Designing a minibinder against an IraD/Gp25-like protein

The target was an IraD/Gp25-like domain-containing protein from Trinickia.

Target sequence: MLVDNDFLGRGWSFPIGLSTSGRLRWSTGEEKIRQSILIILRTVPGERVLMPTFGCRLGELVFAPDSNATRALAQAYVNEALRLWEPRIEPPAVTVDVDPKAPNVLQIAIDYVVRTTNRAGNLVYPFYLK

Starting binder: SPLSKKERKENAKFMAGFIEQFLDFLEEKKKKGEEIDNKEVIDFFIDYIEFYRDELEEYLREQGKEKVLKRLKKLLNQ

Predicted structure:
């Protein structure tokens, strides 16, 4: 649903970067990169009519079985999307695992390097299979 | 390591393929006073465009798209 960005930004605009727990604070640029990666991965190509190629093909796997082939496709789709839409990082290292206690969840670990600072970053993106 | 000049130019050319439609969308919403959905996605695209700003502006100028270039500068300078 589209909403007025001014109100949404104010109503929940306490981002992680403003946290008093800032012992492991990201710089503004690095936090933007983490947010960018999440936006890319959760967007299905074609979902944005005006930018139909934007996003990540992970959604094609939602009905796939957990298999080595599915994990390889997930890795490839994530790499493809980030290479195209997140130029501030070098091509990332993407690994896909499944916790045996949650077999319907692909744990997609993304390890990356920010090109301008050479600083390492990472995140884990859970992708749910049906 | 920084992207090469060639890679930046190629990506700017890619972005030029959708920049006018993006500007049309934003300007239409502003003109009608309609709410903009997914502000974070819009902010993402503004950041993406800003990353390639110099190369995109150069490409638009080379292509003779001065009206689009002016609209882009207005967006990025606000």
């Amino acid at each position: 649903m589209l909403v007025d960005n001014d109100f949404l930004g104010r109503g929940w605009s306490f981002p992680i970067g403003l946290s008093t727990s800032g012992r492991l604070r990201w710089s503004t640029g690095e936090e933007k990169i983490r947010q960018s990666i999440l936006i890319i991965l959760r967007t299905v190509p074609g979902e944005r009519v005006l930018m139909p190629t934007f996003g990540c093909r992970l959604g094609e796997l939602v009905f796939a079985p957990d298999s080595n082939a599915t994990r390889a496709l997930a890795q490839a789709y994530v790499n493809e999307a980030l290479r195209l839409w997140e130029p501030r990082i070098e091509p990332p290292a993407v690994t896909v695992d499944v916790d045996p206690k949650a077999p319907n969840v692909l744990q997609i670990a993304i390890d990356y390097v920010v090109r301008t600072t050479n600083r390492a970053g990472n995140l884990v993106y859970p992708f749910y299979l049906k | 390591s920084p992207l090469s000049k060639k890679e930046r130019k190629e990506n700017a050319k890619f972005m030029a393929g959708f920049i006018e439609q993006f500007l049309d969308f934003l300007e239409e919403k502003k003109k009608k006073g309609e709410e903009i959905d997914n502000k974070e996605v819009i902010d993402f695209f503004i950041d993406y465009i800003e990353f390639y700003r110099d190369e995109l502006e150069e490409y638009l100028r080379e292509q003779g798209k001065e009206k689009v270039l002016k609209r882009l500068k207005k967006l990025l300078n606000q």

All structures and binding effects described here were computed, not measured.

The first candidate was E35L/F45L. Binder E35, in a loop, had no stable contact with the target, while F45, on helix 2, rested against target M51 and F54. Predicted binding was essentially unchanged, and the starting design remained the baseline. L45 reached the same partners, L35 reached none, and a shift in pose brought binder V41 against target F54. An aromatic ring therefore seemed dispensable at position 45, at least in this pairing.

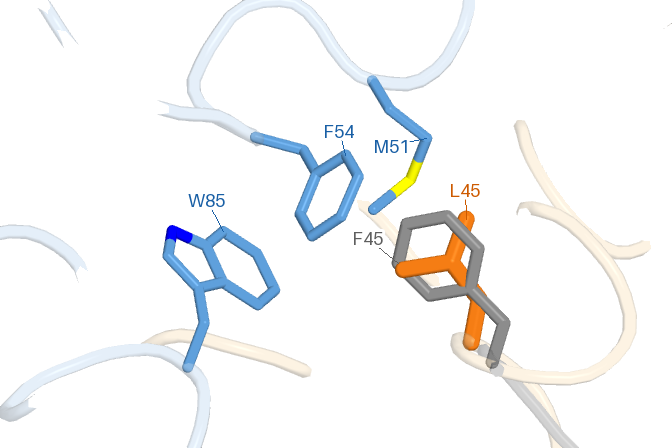
F45L beside target M51, F54 and W85, with the old side chain in gray, the new one in orange and target residues in blue. Dashes in these pictures mark polar contacts in a single prediction; the discussion ignores those that don't recur across predictions.

F22R/D37Y replaced two binder residues without lasting target contacts, one on helix 1 and one in a loop. The candidate was predicted to bind much worse. R22 lay against target L50 and hydrogen-bonded to its backbone, Y37 found no partner, and binder E40 lost its contact with target I39. A charge beside a hydrophobic residue may have cost more than the hydrogen bond repaid, but the two mutations could not be separated.

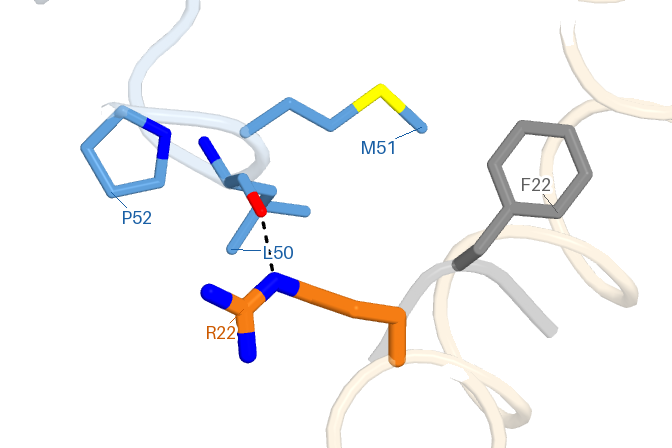
F22R with target L50, M51 and P52.

F18H altered a helix 1 residue that sat against target M51 and W85. The predicted effect was negative. Histidine kept M51 but lost W85, although the binder moved enough for its F22 to meet target L50. The smaller, more polar ring probably covered this hydrophobic patch less well.

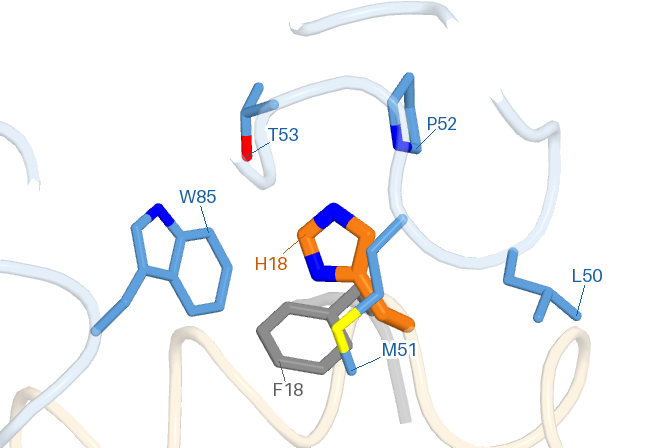
F18H with target L50, M51, P52, T53 and W85.

E35R reversed the charge at the binder loop position that had no steady partner. It was expected neither to help nor to hurt. The pose shifted, but arginine also failed to engage the target.

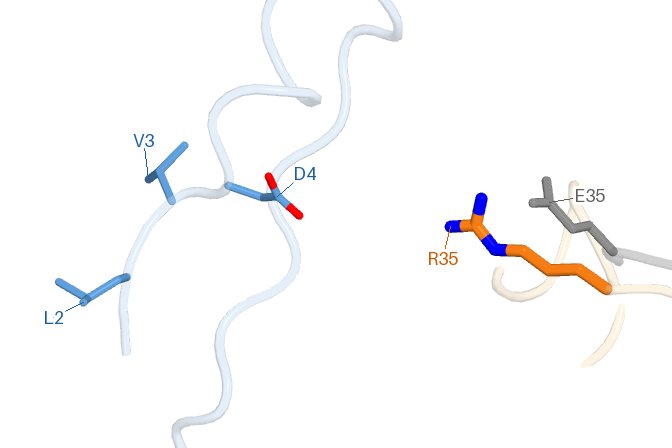
E35R with target L2, V3 and D4.

E35D shortened the same unengaged side chain while keeping its negative charge. The computed effect was neutral. Again the pose moved without giving this residue a contact. With leucine, arginine and aspartate all tolerated, position 35 appeared to matter little.

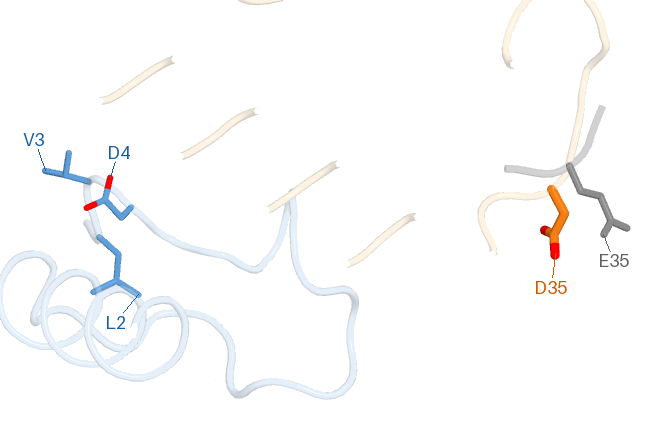
E35D with target L2, V3 and D4.

M15I/N77D changed residues on binder helices 1 and 3, neither in regular contact with the target. The pair was computed to be favorable and became the new baseline. Neither new side chain engaged the target, so the contacts did not explain the gain, and neither mutation could be credited alone.

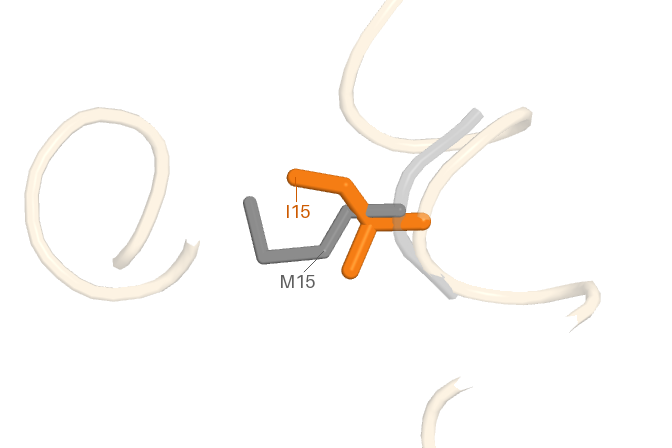
M15I, with no target residue near enough to be drawn.

N38D placed a negative charge on a binder loop residue that had only grazed target R48. This candidate was predicted to bind better and was carried forward. In a shifted pose, D38 formed a salt bridge with R48. Aspartate is nearly the same shape as asparagine, so the gain most likely came from complementing the arginine's positive charge.

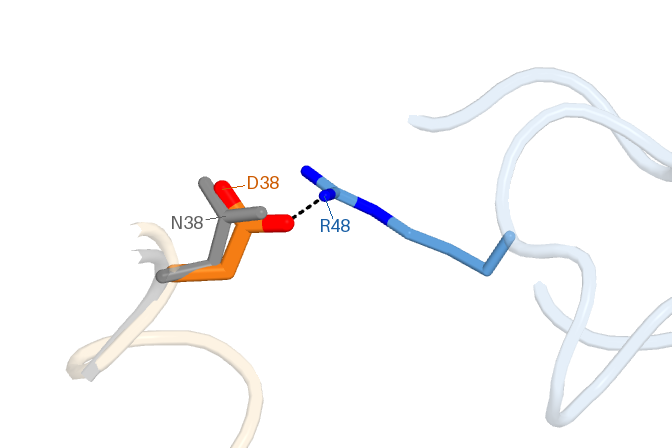
N38D with target R48.

D38E lengthened the side chain in that salt bridge with target R48 by one methylene group. The mutation was expected to hurt severely, and D38 stayed. The complex could not be placed with confidence, leaving no contacts to interpret. Charge alone was evidently insufficient, and the shorter reach or loop-shaping preferences of aspartate may have mattered.

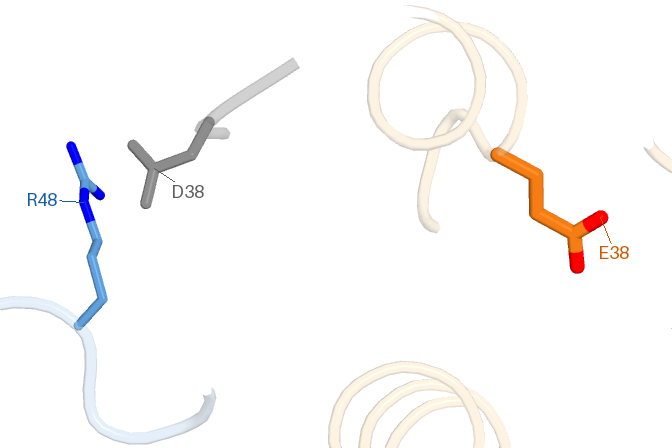
D38E with target R48, the variant overlaid on the earlier design's pose.

F25W enlarged a helix 1 ring that leaned on target L50. Predicted binding stayed about level, so the baseline was retained. Tryptophan still met L50. As the pose adjusted, binder D47 gained a salt bridge with target R88, while binder F45 lost a contact it had acquired with target W85. The site seemed to accommodate extra bulk without rewarding it.

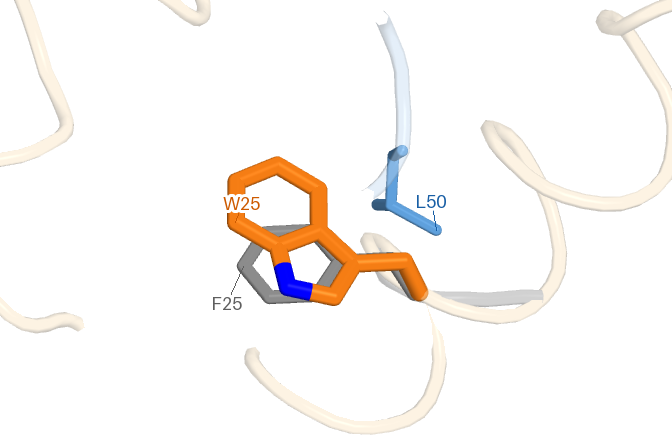
F25W with target L50, the old binder overlaid on the new pose.

D38E/F51L combined the longer acid at the bridge to target R48 with a change to binder F51, which lay on target P87 and R88. The predicted effect was strongly negative, and no reliable pose emerged. Since D38E had done the same by itself, this candidate revealed little about leucine at position 51.

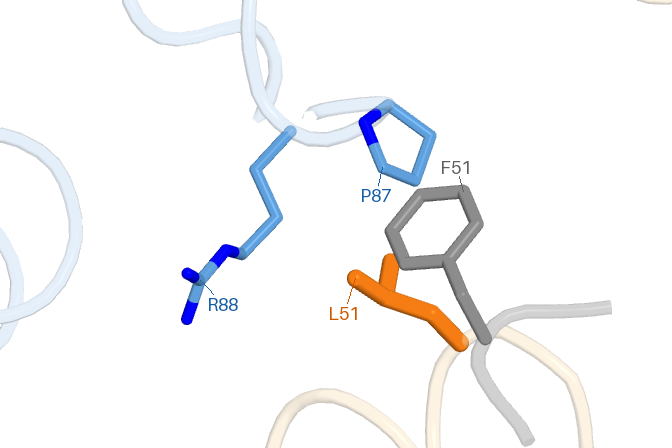
F51L with target P87 and R88.

E40Y/F45Q changed two residues on helix 2. Binder E40 formed a salt bridge with target R42, and F45 was nestled against target M51, F54 and W85. The combination was computed to be highly unfavorable. Y40 lost the bridge and only brushed target F14 and I39, while Q45 retained M51 and F54 but not W85. In the altered pose, binder F44 also left W85, and binder Y48 reached target M51. Losing the charge pair and putting a polar amide on a hydrophobic surface were both plausible causes.

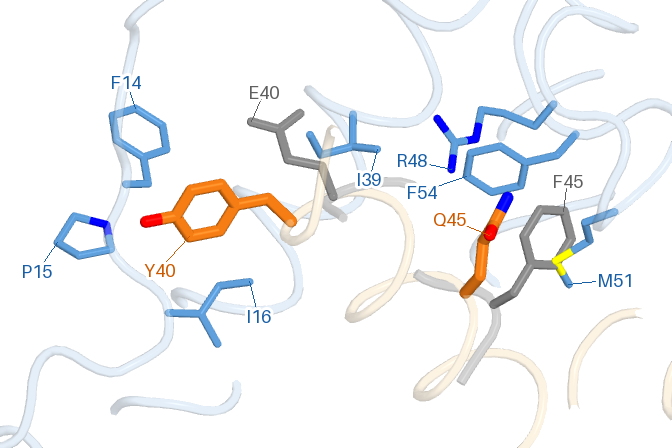
E40Y/F45Q with target F14, P15, I16, I39, R48, M51 and F54.

P2D/F45M replaced binder P2, which lightly touched target R115, and revisited F45 in its site among target M51, F54 and W85. This candidate was predicted to bind worse. D2 remained at the fringe of R115 without forming a salt bridge, and M45 kept only M51. Flexible methionine may have filled the site less well than phenylalanine or branched leucine, though P2D could have contributed.

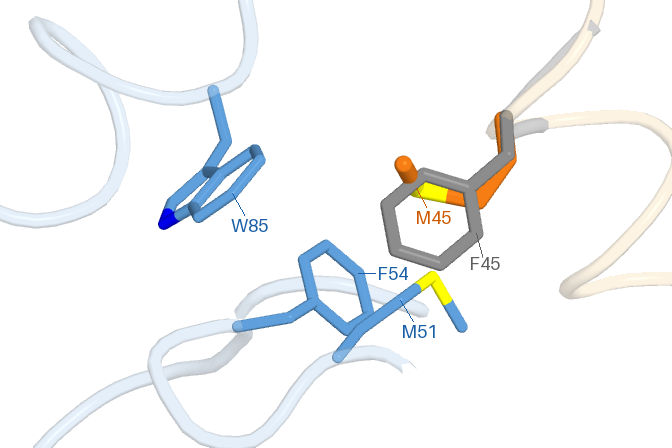
F45M with target M51, F54 and W85.

Y52E exchanged a helix 2 ring resting on target P87 for an acid. A large negative effect was predicted. Glutamate scarcely reached P87. Aromatic faces stack well against proline rings, and a flexible, charged side chain was probably a poor substitute.

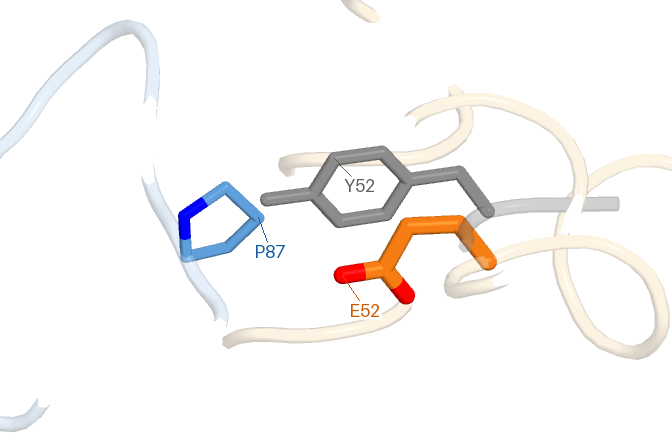
Y52E with target P87.

F18L tested an aliphatic side chain where binder F18 now contacted target M51. It was expected to hurt. Leucine made no persistent contact, and binder F45 lost target F54 and W85, although binder E40 regained target I39. Together with F18H, this suggested that the position needed both the size and the nonpolar character of phenylalanine, perhaps partly to support neighboring side chains.

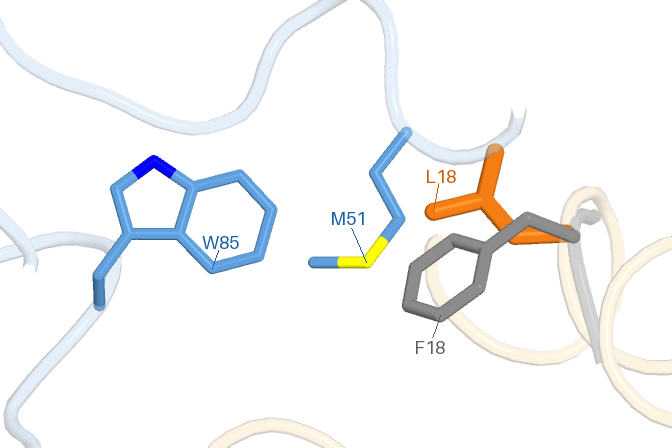
F18L with target M51 and W85.

N11R lengthened a helix 1 residue that had no consistent target partner and gave it a positive charge. The predicted effect was positive, and this candidate became the baseline. R11 hydrogen-bonded to the backbone of target L84. Arginine's length probably let it donate to a carbonyl that asparagine could not reach.

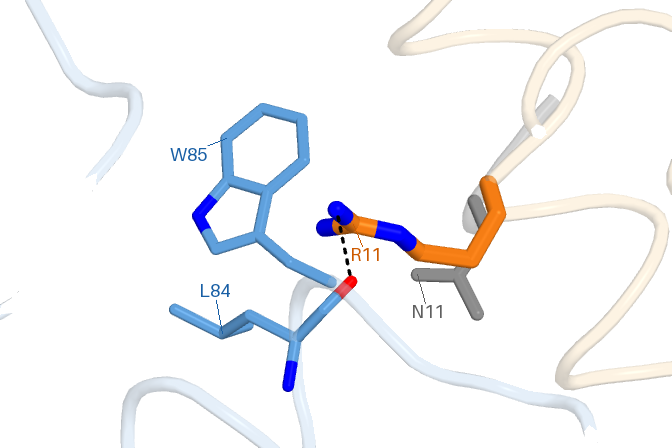
N11R with target L84 and W85.

L3E/F25Y made two binder side chains more polar: L3, which lay along target R115, and F25, on target L50. Binding was predicted to be far worse. Both new residues kept those partners, but E3 formed no salt bridge. The pose moved, with binder R11 gaining a hydrogen bond to the backbone of target R83 and a contact with target P87, while binder F51 lost P87. Added polarity at nonpolar contacts may have been costly, but the contacts did not show which mutation was responsible.

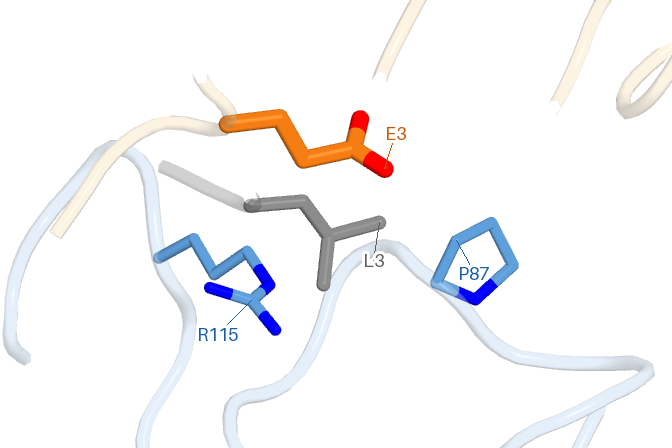
L3E with target P87 and R115.

Y48K/F51H replaced two aromatics on helix 2. Binder Y48 hydrogen-bonded to the backbone of target L84 and pressed against target W85 and P87, while binder F51 covered target P87 and R88. The pair was computed to be very unfavorable. No trustworthy pose was obtained. The changes probably disrupted the aromatic cluster around P87, although their individual costs remained unknown.

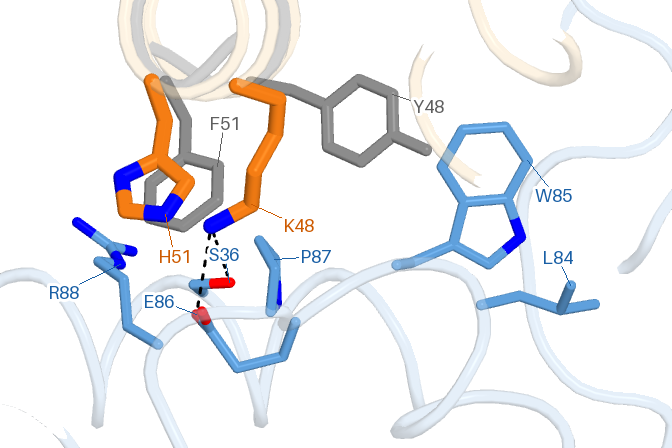
Y48K/F51H with target S36, L84, W85, E86, P87 and R88.

E40A/F44E changed binder E40, which touched target I39 and paired with target R42, and binder F44, which was seated among target S36, I40, F54 and W85. This candidate was expected to hurt binding. A40 barely reached its former partners. E44 hydrogen-bonded to S36, touched I39 and F54, and formed a salt bridge with target R88, but it lost I40 and W85 and approached the like charge of target E86. As the pose shifted, binder V41 gained F54, binder R11 lost its bond to target L84, and binder F18 left target M51. The new polar contacts apparently could not offset the combined losses.

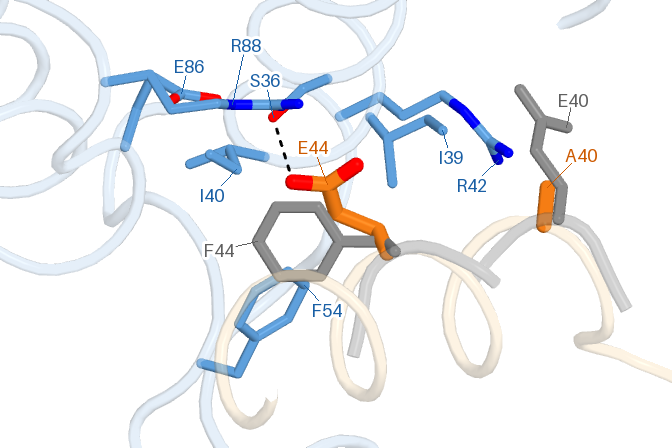
E40A/F44E with target S36, I39, I40, R42, F54, E86 and R88.

The best design overall carried N11R/M15I/N38D/N77D. It had a confidently modelled interface and was predicted to bind much better than the starting binder.

Final binder: SPLSKKERKERAKFIAGFIEQFLDFLEEKKKKGEEIDDKEVIDFFIDYIEFYRDELEEYLREQGKEKVLKRLKKLLDQ

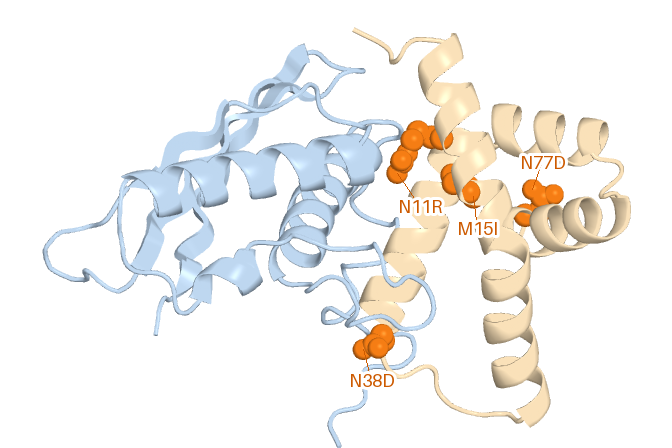
The whole final complex, with the target in pale blue, the binder in pale orange and side chains that differ from the start as orange spheres.

For this target, the predictions favored a broad hydrophobic face. Binder F14, F18, F22, F25, F44 and F45 covered a surface built from target I40, L50, M51, F54 and W85, while binder Y48, F51 and Y52 gathered around target P87. The clearest single-mutation evidence supported phenylalanine at binder position 18 and tyrosine at 52. Tryptophan was tolerated at 25, as was leucine at 45 in a paired change, and position 35 accepted varied chemistry.

Around that face, the predictions favored precisely placed polar groups: aspartate at binder position 38 for target R48, and arginine at 11 for the backbone of target L84. Binder E40 and D47 also paired with target R42 and K32, and binder S1 and L3 rested by target E90 and R115, though none of these was tested alone. The changes to avoid, by these predictions, were lengthening D38 to glutamate, shrinking F18, and putting charged or polar side chains into the hydrophobic face, even when they brought a new hydrogen bond or salt bridge.